Q: The target is an archaeal protein-L-isoaspartate O-methyltransferase.

Target sequence: MNFETKRNKLIDKLKKNGYISNKKVIKAMKKVPRHLFVSKDLKNESYVDKPLPIGKNQTISAPHMVGILVQELNLTGEEKVLEIGSGSGYNASVIAEILHKGKVITIERHHKLADKAKENIKKSGYTEKIKIIVGDGSQGYKEEAPYDRILLTAGAPEIPQPLKEQLKENGIIVAPVGGRRSQTLIVGKKINGKIKEEKKGGCAFVPLKGKYGFS

Starting minibinder: MKKREVNYHFDKDKDGNSYFSGIEKITDEDGKVIRINAYEGWPEEFKDKTEEERKKFIEELFKK

This is the structural model for those sequences.
């Protein structure tokens, strides 16, 4: 069974189990070649619904987690999206596949992970839609602000103030918020300059480190 | 009569660090999915824990 067939079966199973329902997300996850974001020795596990290690105590998130997060962004296809935590580059590439206009800015604190993410993104064909920045993601990236959508793939004690400021009016931010051990997934919409928050359930992500994250 | 399903995986990287993924799905009496909680990360407190201890942590995360 080739990788494309395994990918399609996995995504269909995620849909059947109720984890993903958004047609754009389903289509994108069927198209983005997840196995190109996974180390050589783990490629045969690419389409098992679990996270896989990528170094620096980071993982490529499980397919269901990627689907849940990207669905909460409520993408129309024309957004400028900021992602905090590039990891392997897979999540940014799923977002980029949905975008027919717009782009993804993704921030990774680890130089080596960022270099690998660039390589993976290039192999997968998403270089023109994704800009990778090495730095402290908790500060956002003012040079490309404001953003229609902001996604954190790491848990923060609160939504970082710079990210609130860099979010457009009517924009959406998706963030795990809480303690180091567990968080609540927050979906926030900026309305009249203030973030109106909705709790989406419990989650546990690695801690976001940085000036506006955890020490 | 709500139905709660919890699934999780623990594995180790090349350096022996544990990583995990857990998911909780709650369905109503008609089988409709009403909530999904999803967990993923490197819990330092799981380093060198037994399978029973890891299971207890997952149960506490999902608040049974």
């Amino acid at each position: 069974m080739n990788f494309e067939t395994k990918r399609n079966k996995l995504i269909d199973k995620l849909k059947k189990n109720g984890y993903i329902s958004n047609k754009k997300v389903i289509k994108a996850m069927k198209k983005v070649p997840r196995h190109l974001f996974v180390s050589k020795d783990l490629k045969n596990e690419s389409y098992v619904d679990k996270p896989l290690p990528i170094g620096k105590n980071q993982t490529i998130s499980a397919p269901h987690m990627v689907g849940i997060l990207v669905q909460e962004l409520n993408l129309t296809g024309e957004e400028k999206v900021l992602e905090i935590g590039s990891g392997s580059g897979y999540n940014a590439s799923v977002i980029a596949e949905i975008l027919h206009k717009g782009k993804v800015i993704t921030i990774e604190r680890h130089h080596k992970l960022a270099d690998k993410a660039k390589e993976n993104i290039k192999k997968s064909g998403y270089t023109e839609k994704i800009k990778i920045i090495v730095g402290d993601g908790s500060q956002g990236y003012k040079e490309e602000a404001p953003y229609d959508r902001i996604l954190l793939t790491a848990g923060a004690p609160e939504i970082p103030q710079p990210l609130k400021e860099q979010l457009k009016e009517n924009g959406i931010i998706v963030a795990p918020v809480g303690g180091r051990r567990s968080q609540t997934l927050i979906v926030g919409k900026k309305i009249n300059g203030k973030i109106k928050e909705e709790k989406k359930g419990g989650c546990a992500f690695v801690p976001l480190k940085g000036k506006y994250g955890f020490s | 009569m709500k139905k709660r399903e919890v699934n999780y995986h623990f594995d180790k990287d090349k350096d022996g660090n544990s990583y995990f993924s857990g998911i909780e799905k709650i369905t109503d009496e008609d089988g409709k999915v009403i909530r999904i909680n999803a967990y993923e990360g490197w819990p330092e407190e799981f380093k060198d824990k037994t399978e029973e201890e890891r299971k207890k942590f997952i149960e506490e995360l999902f608040k049974k």

A: Every structure and effect here is predicted, and none comes from a binding measurement.

Q: What does A38V do? In the binder's third strand, A38 rests against target M65 and forms a backbone hydrogen bond with target G202.

A: The modelled interaction stays about the same, so the starting design remains the running best. Valine keeps both contacts and adds a backbone bond to target A204, while binder N37 loses touch with target G201. Either residue can pair through its backbone, which may explain the tolerance.

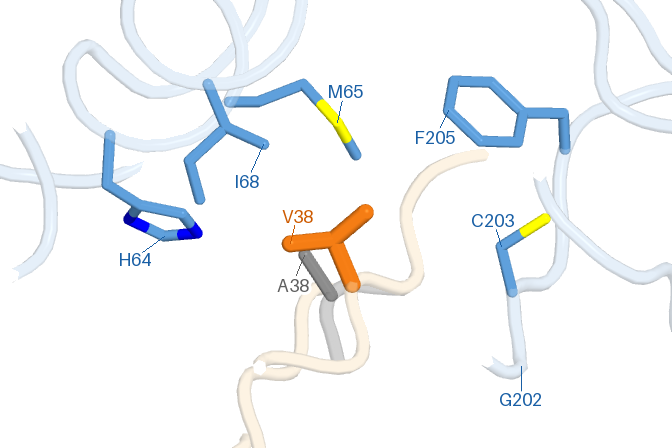
A38V, with the old side chain in gray, the new one in orange, and target residues including M65, G202 and C203 in blue. Only one of the repeated predictions is pictured each time, with dashes for its possible hydrogen bonds; only those that persist from model to model count as bonds in the text.

Q: And E40K, in the same strand? Binder E40 lies against target P51, S61 and M65, hydrogen-bonds to S61 and the backbone of A62, and pairs its own backbone with target A204.

A: This variant is predicted to bind more weakly and is set aside. It has no reliable placement on the target, so its contacts are unknown. Glutamate's side chain accepts hydrogen bonds, a job that the longer, positively charged lysine probably cannot take over.

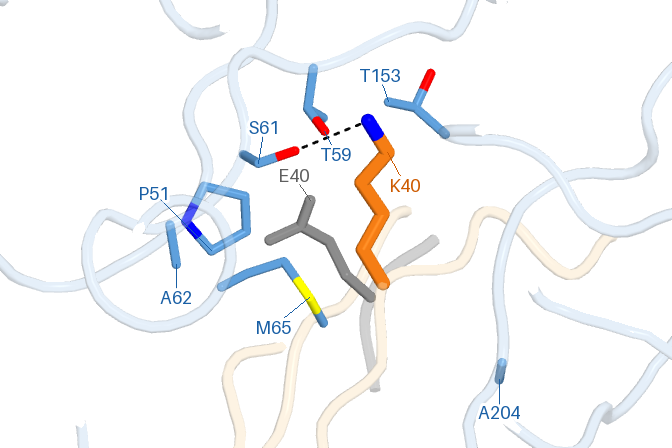
E40K, shown with target residues including S61, A62 and M65.

Q: What about E40V, putting valine where glutamate reaches target S61 and A62?

A: The swap is computed to be unfavorable, and E40 stays. Again the pose is too uncertain to read. Valine is short and nonpolar, so it presumably forfeits the side-chain hydrogen bonds.

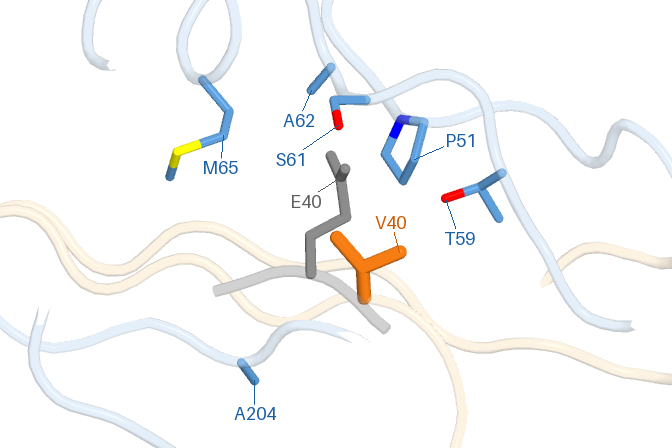
E40V among target residues including P51, S61 and A62.

Q: Suppose K14E and F20H come together. Binder K14, in a loop, has no lasting target contact, and F20, in the second strand, only grazes target P51.

A: Predicted binding hardly changes, and neither swap is kept. E14 sits near target D41, another negative charge, and H20 makes no consistent contact. Binder K25 and L61 gain packing against target N17 and C203 respectively, while binder N37 and Y39 lose some along target G201 and G202. These shifts may cancel, but the effects of the two swaps cannot be separated.

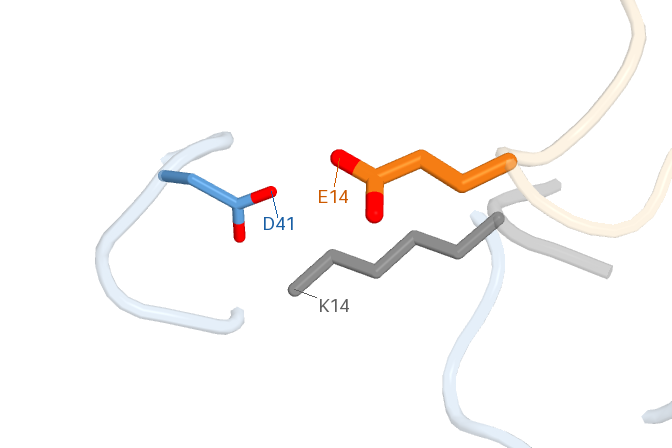
K14E beside target D41.

Q: How does E40Q fare, replacing the glutamate that bonds to target S61 and A62?

A: It is computed to be roughly neutral, so the running best keeps E40. Glutamine preserves the hydrogen bonds and the packing against target S61 and M65, though not P51. Taken with lysine and valine, this suggests that the site needs a hydrogen-bond acceptor of suitable reach more than a negative charge.

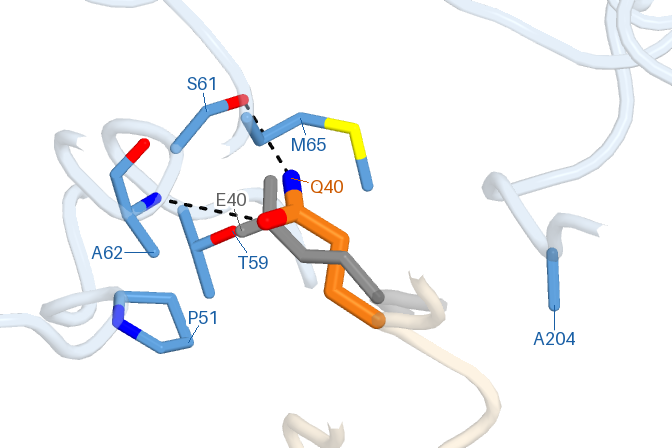
E40Q with nearby target residues, including S61, A62 and A204.

Q: What happens with W42Y? This binder loop tryptophan covers target P53, N57, Q58 and T59 and hydrogen-bonds to the backbone of N57.

A: The modelled interaction gets stronger, and this variant becomes the running best. Tyrosine touches only target N57 and Q58, without the hydrogen bond. Binder Y19 also loses target T59, and binder N37 loses target G201. A smaller ring might sit more easily against this target loop, but the contacts do not explain the gain.

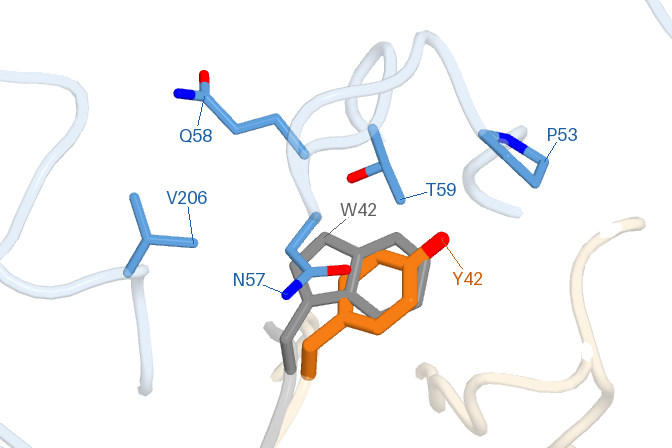
W42Y facing target P53, N57, Q58, T59 and V206.

Q: And F20Y, where the binder's phenylalanine just brushes target P51?

A: This swap is expected to help, and it joins Y42 in the running best. Tyrosine brushes target A204 as well as P51. Its hydroxyl may give useful extra reach, although such faint contacts make that a tentative explanation.

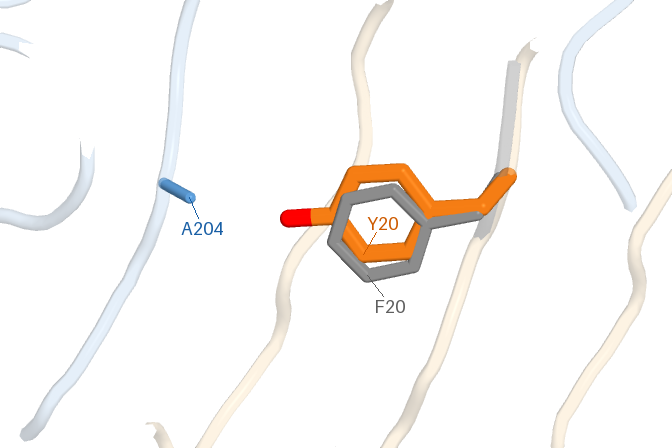
F20Y near target A204.

Q: Next door, binder S21 sits against target P51. What does S21A do?

A: The modelled interaction gets weaker, so serine stays. Alanine still touches P51, leaving no obvious cause at the interface. The lost hydroxyl may matter to the binder's local structure or its contact with water.

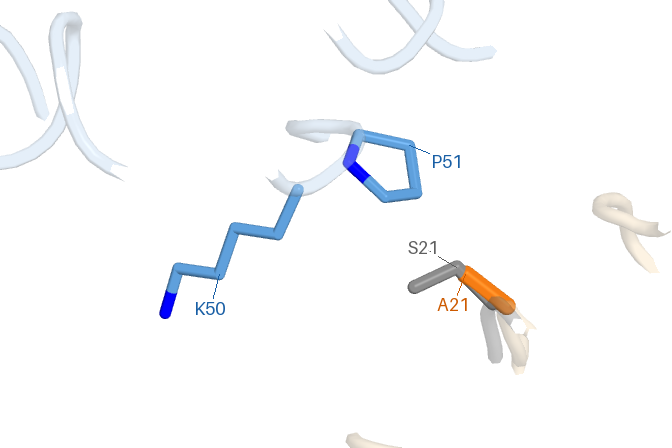
S21A alongside target K50 and P51.

Q: What about G22A? This glycine in the binder's second strand has no stable contact with the target.

A: The variant is predicted to bind more tightly, and A22 is carried forward. Alanine makes no stable contact either, so the effect is probably indirect. Replacing a flexible glycine could steady the strand that presents binder S21 and I23 to the target.

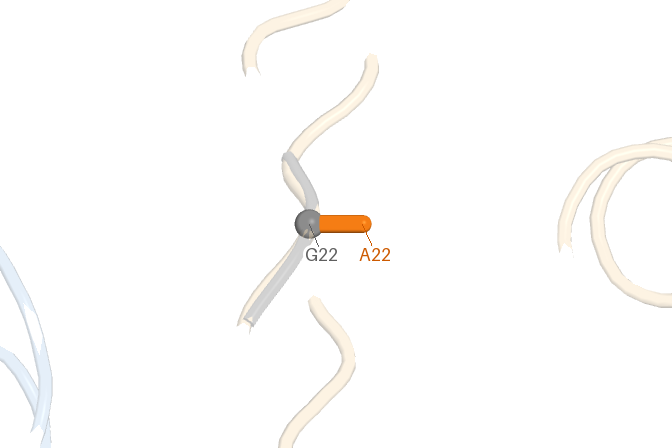
G22A, with no target residue close enough to be drawn.

Q: How about P43V, at a binder loop proline that has no regular partner on the target?

A: Little changes in the modelled interaction, and proline is retained. Valine finds no partner either, which suggests that the interface does not depend on proline's rigid ring here.

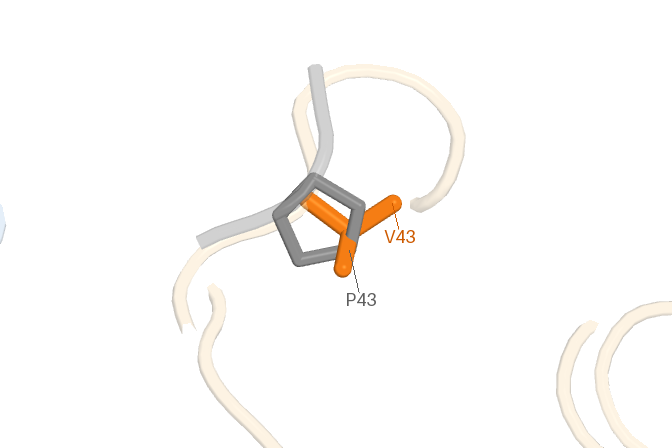
P43V, with no target residue near enough to appear.

Q: In the running best, binder Y42 now lies against target N57, Q58 and T59. What does Y42W do?

A: Predicted binding is about level, so Y42 stays. Tryptophan keeps those contacts and recovers both target P53 and the hydrogen bond to the N57 backbone. Tyrosine's earlier advantage does not reappear with binder Y20 and A22 present, so it may depend on the surrounding sequence.

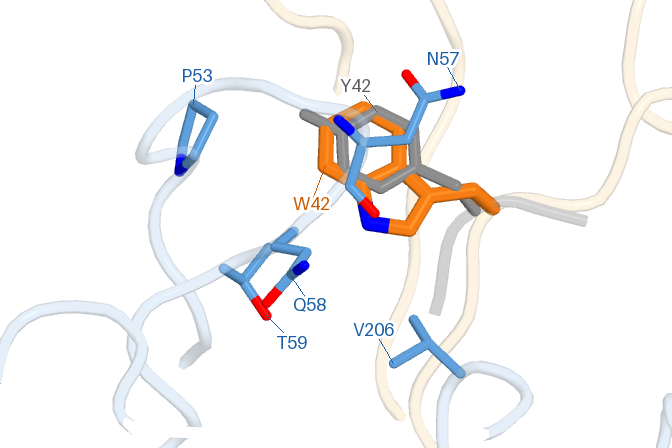
Y42W against target P53, N57, Q58, T59 and V206.

Q: And I23L? In the binder's second strand, I23 nestles against target Y19 and H64.

A: The swap is expected neither to help nor to hurt, and it is not adopted. Leucine reaches the same two residues. This patch seems to accept a hydrophobic side chain of that size with either branching pattern.

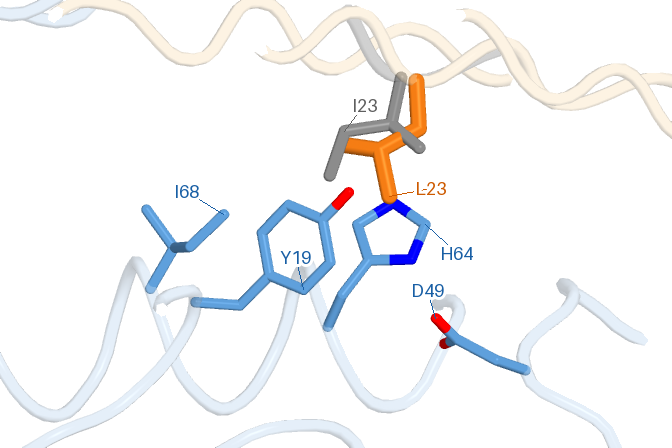
I23L with target Y19, D49, H64 and I68.

Q: What does E40V do in the current running best, where binder E40 still bonds to target S61, A62 and A204?

A: This variant is predicted to bind far more weakly, and glutamate remains. No dependable pose emerges. The swaps adopted since the start apparently cannot make up for losing this polar anchor.

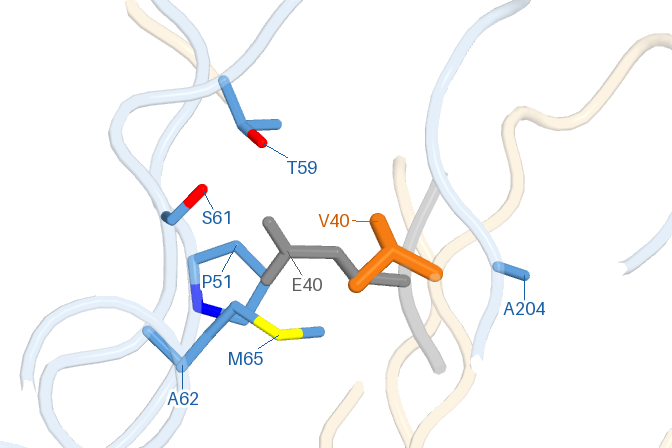
E40V laid onto the earlier design's pose, with target residues including S61, A62 and M65.

Q: What about Y20F, given binder Y20's light contact with target P51 and A204?

A: It is expected to hurt, so tyrosine is kept. Phenylalanine still grazes P51 but no longer reaches A204. This agrees with F20Y in pointing to the hydroxyl, though how it contributes remains uncertain.

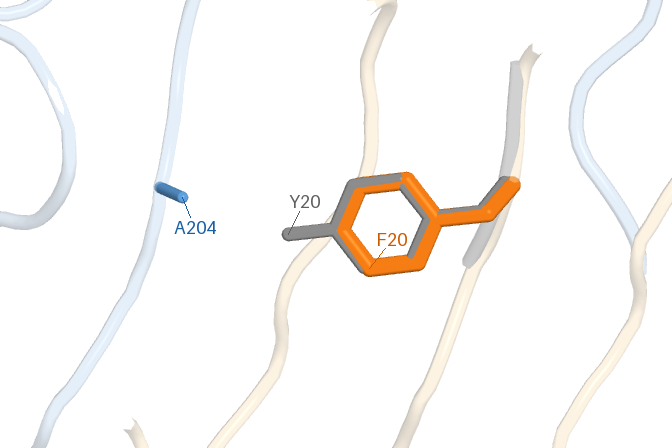
Y20F next to target A204.

Q: And I58V with K64E? I58, in the binder's helix, has no persistent target contact, while K64, at the binder's C-terminus, skims target S182.

A: Together they are computed to be favorable, and both enter the running best. V58 still has no persistent contact, but E64 forms a salt bridge with target R181 and a hydrogen bond to S182. Binder L61 also settles against R181, while binder E45 loses its salt bridge to that arginine. Trading a positive charge for a negative one beside R181 is a plausible reason, but neither swap appears alone, so neither can take the credit.

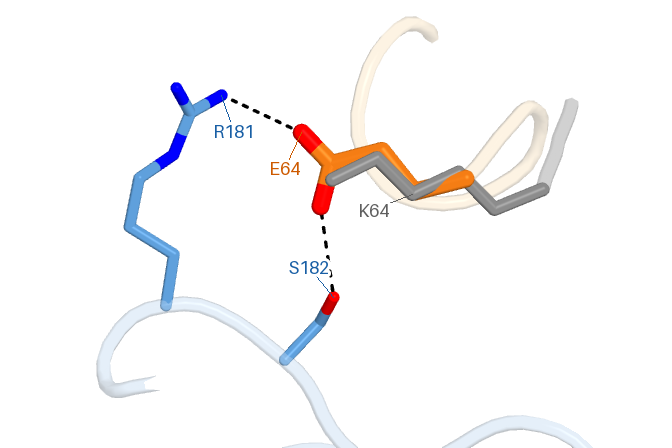
K64E beside target R181 and S182.

Q: Which design comes out best overall?

A: The one carrying F20Y, G22A, W42Y, I58V and K64E. It is predicted to bind far more tightly than the start, and its interface is modelled with confidence.

Final sequence: MKKREVNYHFDKDKDGNSYYSAIEKITDEDGKVIRINAYEGYPEEFKDKTEEERKKFVEELFKE

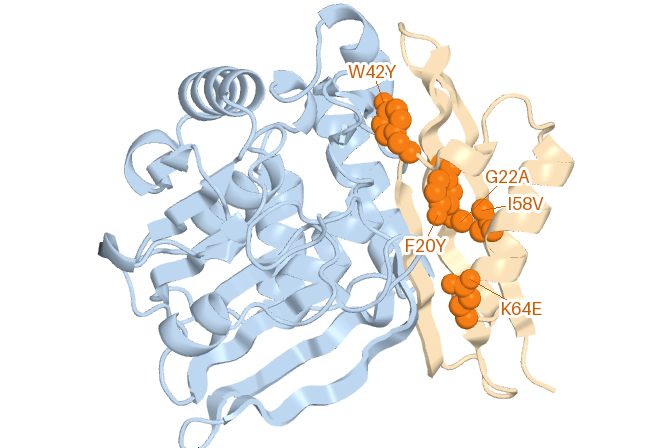
The whole final complex, with the target in pale blue, the binder in pale orange and the side chains that differ from the start as orange spheres.

Q: What does this target want from a binder?

A: The predictions favor a binder strand, residues 37 to 40, running along target G202 to A204 and pairing with its backbone. Alanine or valine suits binder position 38, against target M65. Position 40 calls for glutamate or glutamine to hydrogen-bond with target S61 and A62.

Around that anchor, they favor an aromatic ring at binder 42 against target N57 to T59, and isoleucine or leucine at binder 23 against target Y19 and H64. Binder Y19 covers target P51, P53 and T59, though no swap probes it. In the same strand, tyrosine at 20, serine at 21 and alanine at 22 are preferred, for reasons the contacts leave unclear. Glutamate at binder 64, by target R181 and S182, is favored in company with valine at 58.

The binder residues to avoid, by these predictions, are phenylalanine at 20, alanine at 21, glycine at 22, and lysine or valine at 40.